# A nanobody interface on a Streptomyces DUF4873 protein

A tryptophan, set in a helix one turn from a histidine, is the most distinctive residue of the site examined here on a DUF4873 domain-containing protein from Streptomyces. All structures are computed, and every statement about binding is a prediction drawn from a modelled interface, not a measurement.

Target sequence: MGRYNEQATMLIDGVAYPVHAKLEGYFESEETQSFSGKSRVRGHPVWGGTVQTNAQDLTWTIHNAEELILRAEDGREGPFTVSDDNGEGVLRIRGNGRAPFDI

Starting nanobody: QVQLVESGGGSVQAGGSLRLSCAASGVTSLIIIMGWFRQAPGKQREFVAAISFLFDTLYYADSVKGRFTITRDNAKNTMYLQMDSLKPEDTAVYYCNALVKLSSREREGYWGQGTQVTVSS

Predicted structure:
Amino acid sequence: MGRYNEQATMLIDGVAYPVHAKLEGYFESEETQSFSGKSRVRGHPVWGGTVQTNAQDLTWTIHNAEELILRAEDGREGPFTVSDDNGEGVLRIRGNGRAPFDI
Amino acid sequence: QVQLVESGGGSVQAGGSLRLSCAASGVTSLIIIMGWFRQAPGKQREFVAAISFLFDTLYYADSVKGRFTITRDNAKNTMYLQMDSLKPEDTAVYYCNALVKLSSREREGYWGQGTQVTVSS
């Protein structure tokens, strides 16, 4: 299981906002058939966690967003969706594709 | 046609209370978030409070926390703002806003016409 606990950038429809991200992720495994029998291959990435922002006015922007991207410190990006918002600037996110960090 | 109608504004003495209502009519789609903004003379419109229908979460500006309470009546598509311990600096026109989902990719915001709140010292 990979972990990320650093500064990051949240891109809301391409507009950048500084955040702190606490993320975990792993690859699911899948079985496949071969001449030698069953083998296991790397499946899709599963990642998510929390994103904390200090921006006070993002509530409407996030609710109206079409695309949310997380950019890690090294510049790798991963798309995500918001699954919860505690109302105090902490968002719970679920990855929607590639992870922006080593998992 | 979505319409937002505010009510409950008026004049009160400092320390008093008012309850604003915002009724949404003509809504054939999902409301995503509703909220209150206010604008005092010579100032920019500022956020006051909101309720997310998506996350079921309440949001308050720091200047009103502990004094204002936002609630909703889902059956009526109506949002309320209970304003207690009012101060002269709460004097403003209060506007209701709603973000409505029109399709999977399209959302639209609607504004009410505003209701005046005046707080005398």

Numbering is sequential along each chain and follows no antibody scheme. Each step introduces mutations into the binder, working from the best design so far.

## The three binding loops

The first step, p.Leu30Arg + p.Val100Thr, leaves predicted binding about the same. It adds a charge to CDR1 and a hydroxyl to CDR3, but neither the starting design nor the variant can be placed reliably on the target, so no contacts explain the result. The starting design stays.

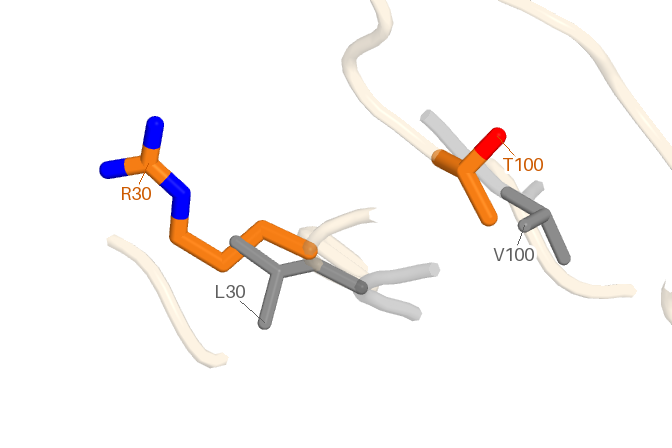
Close-up of p.Leu30Arg + p.Val100Thr, with old side chains gray and new ones orange; target residues, elsewhere blue, are too distant to draw. Each close-up shows one of several predicted models, with close polar atoms joined by dashes; the description keeps to bonds found in a majority of the models.

With p.Leu54Ala + p.Phe55Ile, the nanobody is predicted to bind worse. Both CDR2 side chains shrink and an aromatic ring disappears. Lost hydrophobic surface may be responsible, although the pose remains uncertain.

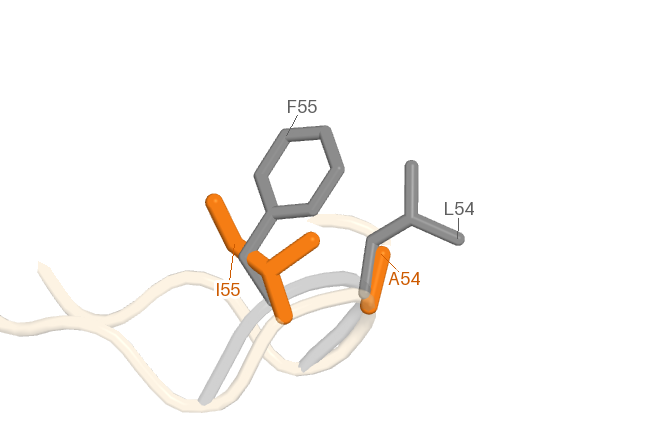
p.Leu54Ala + p.Phe55Ile, with the old binder laid onto the new pose and no target residue near enough to draw.

Predicted binding is also weaker after p.Tyr59Lys. A flexible cation replaces an aromatic ring in CDR2, which suggests that the tyrosine is useful, though there is no dependable pose to show how.

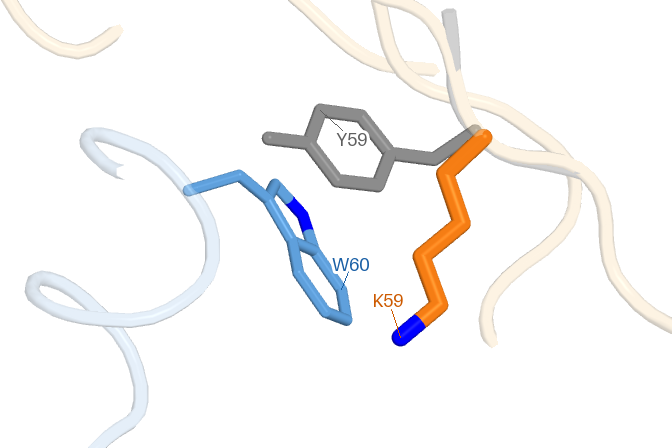
p.Tyr59Lys and target Trp60, with the old binder laid onto the new pose.

The pair p.Phe55Met + p.Arg107Lys gives weaker predicted binding. It preserves hydrophobicity in CDR2 and charge in CDR3 while removing two flat groups, a phenyl ring and a guanidinium. Shape may therefore matter, but the placement is unresolved and neither mutation is isolated.

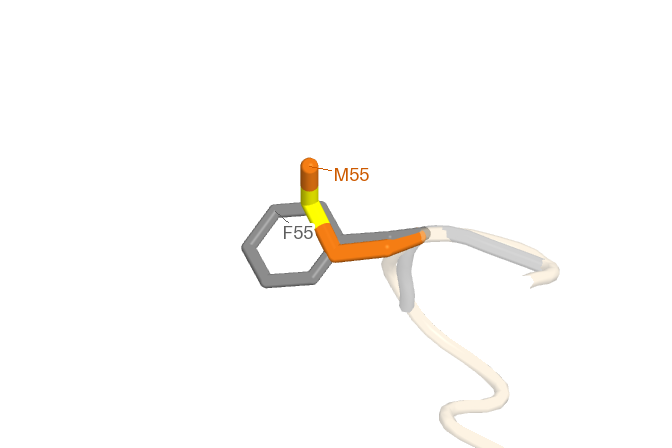
p.Phe55Met, with the old binder laid onto the new pose and no target residue within drawing range.

After p.Ile33Leu + p.Thr57Lys, the design is predicted to bind better and becomes the best design so far. A well-defined pose now emerges. In CDR1, Leu33 rests against Thr59, Trp60 and His63 of the target helix, while Lys57 in CDR2 forms a salt bridge with Asp84 on a target strand. Leucine branches farther from the backbone than isoleucine and may fit the helix more easily, and lysine supplies reach and charge that threonine lacks. Either or both could account for the gain.

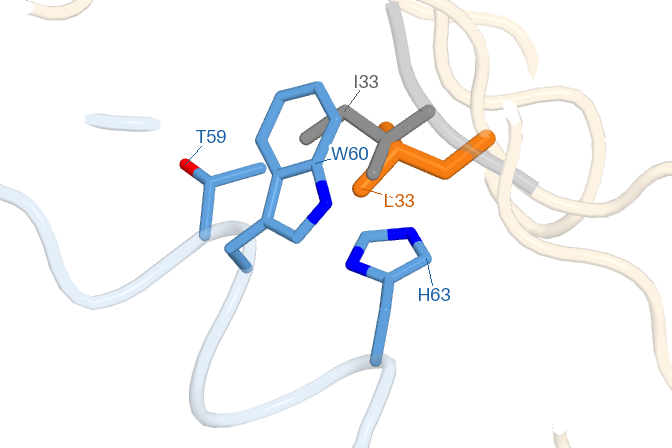
p.Ile33Leu beside target Thr59, Trp60 and His63.

## The target helix and neighbouring strand

Introducing p.Phe55Asn + p.Lys57Asn makes predicted binding far weaker. The binder's Phe55 spans target His63 and the strand from Val82 to Asp85, where Lys57 pairs with target Asp84. Short, neutral amides probably replace neither the broad ring nor the charge, and the variant has no reliable pose.

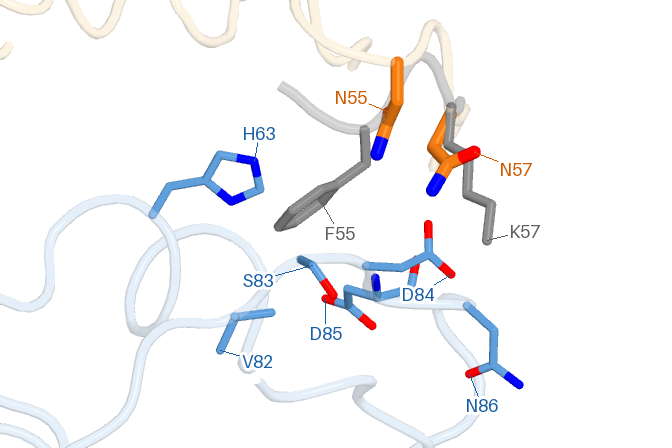
p.Phe55Asn + p.Lys57Asn on the earlier pose, with target His63 and Val82 through Asn86.

The variant p.Leu33Gln + p.Lys57Ser is likewise predicted to bind far worse. A polar amide replaces the leucine lying against the target helix, and serine cannot form the salt bridge to target Asp84. The pose again becomes uncertain. This step and the previous one both remove Lys57, but neither isolates its contribution.

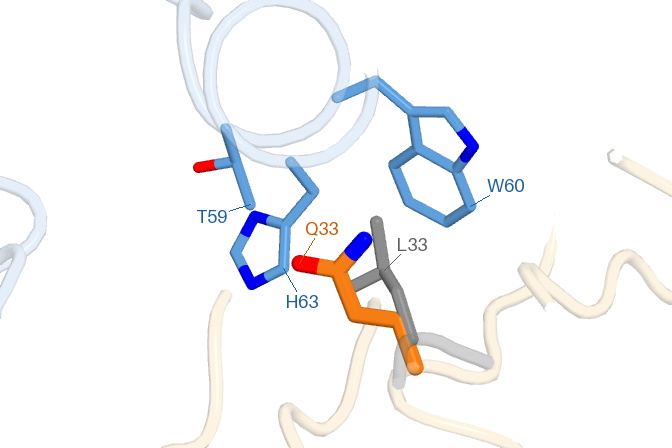
p.Leu33Gln on the earlier pose, with target Thr59, Trp60 and His63.

For p.Ala50Val + p.Arg107Thr, predicted binding is weaker. Beforehand, Ala50 in CDR2 sits against target Trp60, while Arg107 in CDR3 hydrogen-bonds to the backbone of target His63 and leans on Asn64. Valine may crowd the tryptophan, or threonine may fall short of the helix; the variant is too poorly placed to tell.

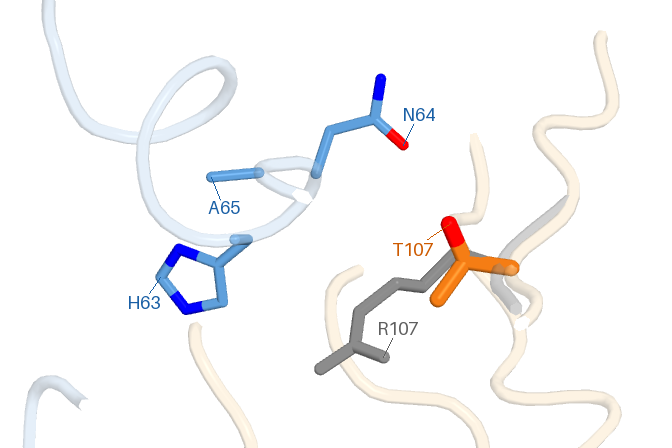
p.Arg107Thr on the earlier pose, with target His63, Asn64 and Ala65.

With p.Leu99Ile, predicted binding is stronger, and the mutation is carried forward. Leucine at this CDR3 position contacts target His63 and Asn64. Isoleucine keeps both and also reaches Trp60. Since the two side chains are isomers, the gain plausibly comes from a closer match in shape to the helix.

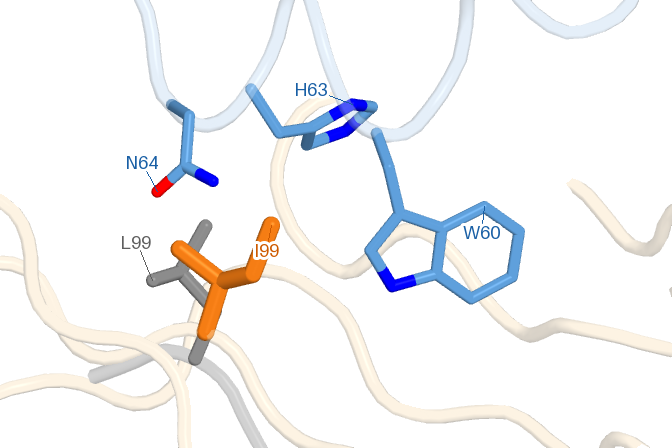
p.Leu99Ile against target Trp60, His63 and Asn64.

## The helix face and adjoining acidic loop

The mutation p.Arg105Lys makes little difference to predicted binding and is not retained. Arg105 in CDR3 only grazes target Glu66, and lysine brushes Ala65 and Glu66. Such a marginal contact seems to accept either cation.

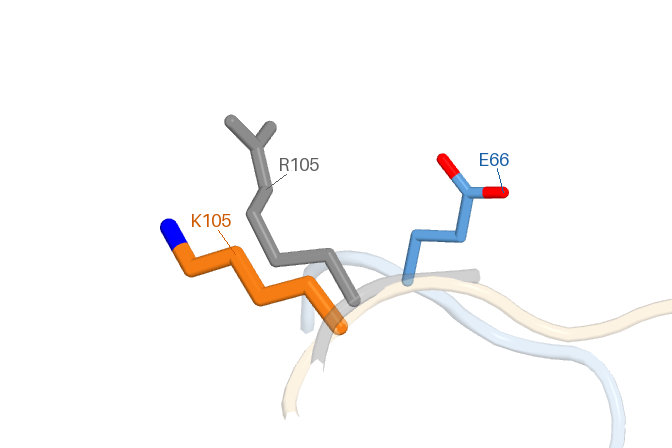
p.Arg105Lys near target Glu66.

The nanobody carrying p.Ser52Gly is predicted to bind far worse. Ser52 in CDR2 hydrogen-bonds to target His63, whereas glycine has no side chain to offer and yields no settled pose. This single mutation suggests that the small hydroxyl is important, although extra loop flexibility could also contribute.

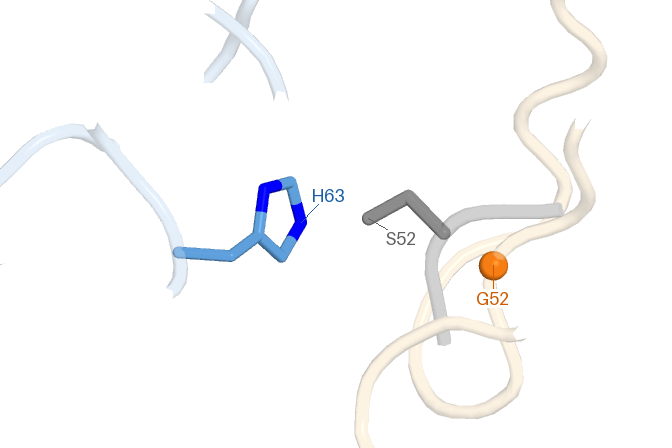
p.Ser52Gly on the earlier pose, with target His63.

Predicted binding is much weaker with p.Ala50Asn. The binder's methyl group beside target Trp60 becomes a larger, polar side chain, and the complex loses its defined arrangement. Together with the earlier valine variant, this suggests limited room, perhaps compounded here by the cost of burying an amide.

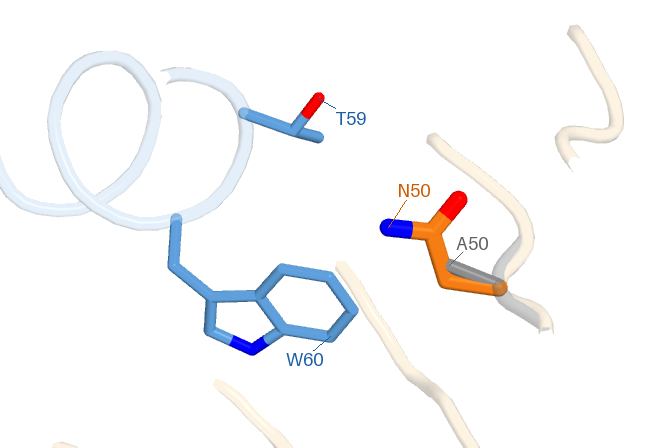
p.Ala50Asn on the earlier pose, with target Thr59 and Trp60.

Following p.Gly35Ser, the nanobody is predicted to bind far better, making it the best design so far. This CDR1 residue only skims target Trp60 before and after, so its own contacts do not explain the gain. Elsewhere, the binder's Phe47 exchanges contact with target Trp60 for Asp57, binder Ala50 loses its contact with Trp60, and binder Ser52 gains packing against target His63. Serine may act indirectly, by adjusting how the binding face sits on the helix.

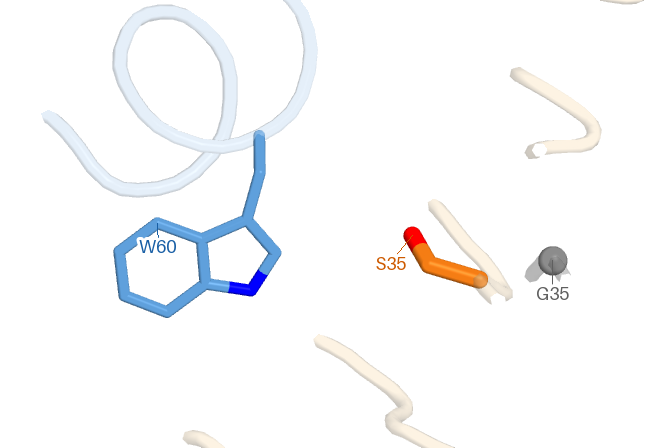
p.Gly35Ser beside target Trp60.

Repeated in this background, p.Arg105Lys leaves predicted binding essentially unchanged. The binder's Arg105 now forms a salt bridge with target Glu67, while lysine makes only glancing contact with Ala65 and Glu66. The bridge appears to add little, as is common for ion pairs exposed to water. Arginine stays.

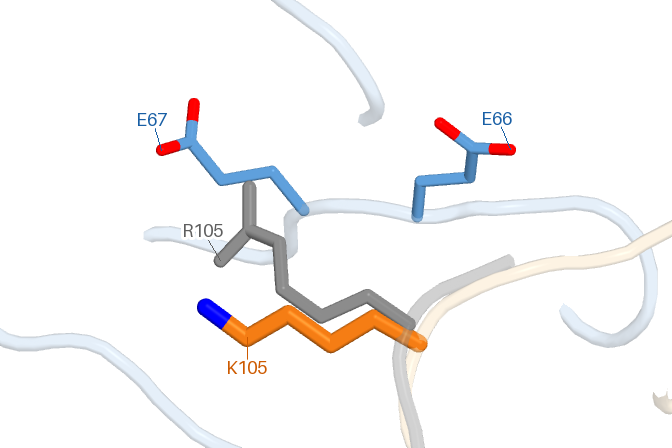
p.Arg105Lys near target Glu66 and Glu67.

## The flanks of the site

The combination p.Ile32Val + p.Tyr59Trp is predicted to bind far worse. Ile32 in CDR1 touches target His63. Tyr59 in CDR2 lies against target Thr59, Asp85 and Gly87 and hydrogen-bonds to the Asp85 backbone. Valine removes a carbon, tryptophan adds bulk without the hydroxyl, and no trustworthy pose remains. A specific need for tyrosine would also fit the earlier lysine result, but the valine may share responsibility.

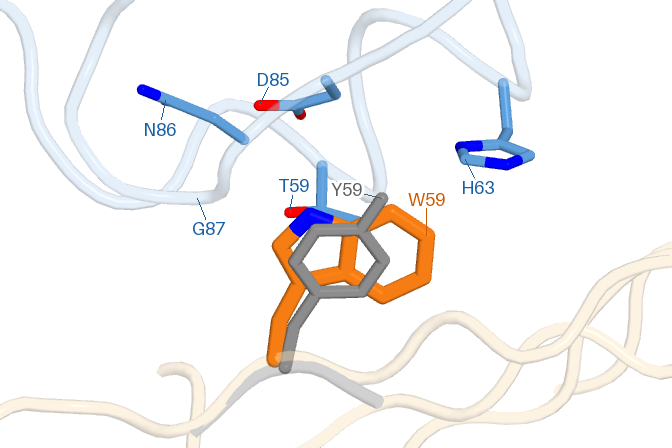
p.Tyr59Trp on the earlier pose, with target Thr59, His63, Asp85, Asn86 and Gly87.

With p.Leu102Ile, predicted binding holds about level, and leucine is kept. Neither side chain at this CDR3 position makes a persistent target contact. The binder's Ser52 loses its packing against target His63 without evident cost, so that packing alone is unlikely to explain the benefit of Ser35.

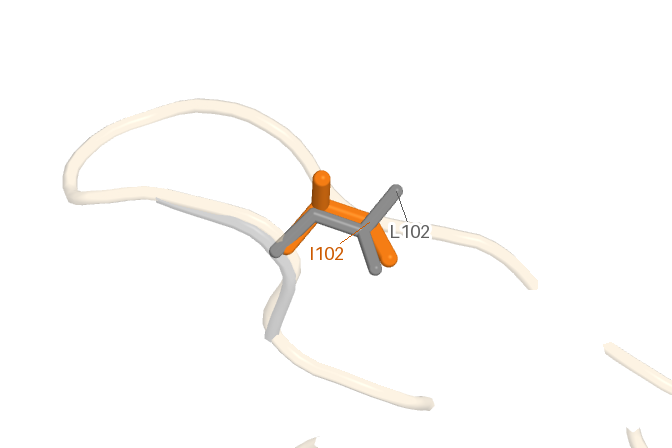
p.Leu102Ile, with no target residue close enough to draw.

## The assembled interface

The best design overall carries p.Ile33Leu + p.Gly35Ser + p.Thr57Lys + p.Leu99Ile. It is predicted to bind far better than the starting nanobody, and its interface is modelled with confidence.

Final sequence: QVQLVESGGGSVQAGGSLRLSCAASGVTSLIILMSWFRQAPGKQREFVAAISFLFDKLYYADSVKGRFTITRDNAKNTMYLQMDSLKPEDTAVYYCNAIVKLSSREREGYWGQGTQVTVSS

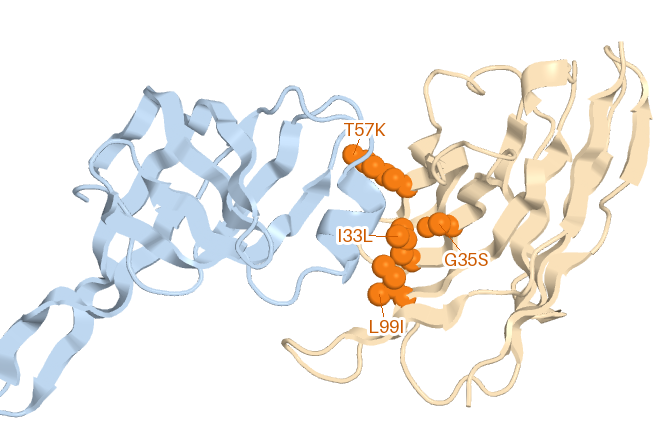
The whole final complex, with the target pale blue, the binder pale orange and side chains that differ from the start as orange spheres.

The predictions favor a binder that fits closely around target Trp60 and His63. Binder Leu33 and Ile99 cover both rings with aliphatic surface, though only the benefit of Ile99 is isolated. Binder Phe37 and Asn97 also contact the tryptophan, the latter with a hydrogen bond, but neither is varied. Binder Ile32 and Leu54 adjoin the histidine, and Arg107 reaches its backbone. Small binder residues matter too: the preferred choices are serine at 35, a hydrogen-bonding serine at 52 and, at least before Ser35 is introduced, alanine at 50.

Along the target strand, the models favor a binder with phenylalanine at 55, a long cation at 57 opposite target Asp84, and tyrosine at 59 for both packing and a hydrogen bond. The evidence for 55 and 57 comes entirely from paired mutations. Framework Lys65 adds an untested salt bridge to target Glu88, while conservative exchanges at binder positions 102 and 105 change little.

On these predictions, the changes to avoid are removing the hydroxyl at 52, enlarging 50, replacing the aromatics at 55 and 59, and trading the hydrophobic or charged contacts at 33, 57 and 107 for neutral polar side chains.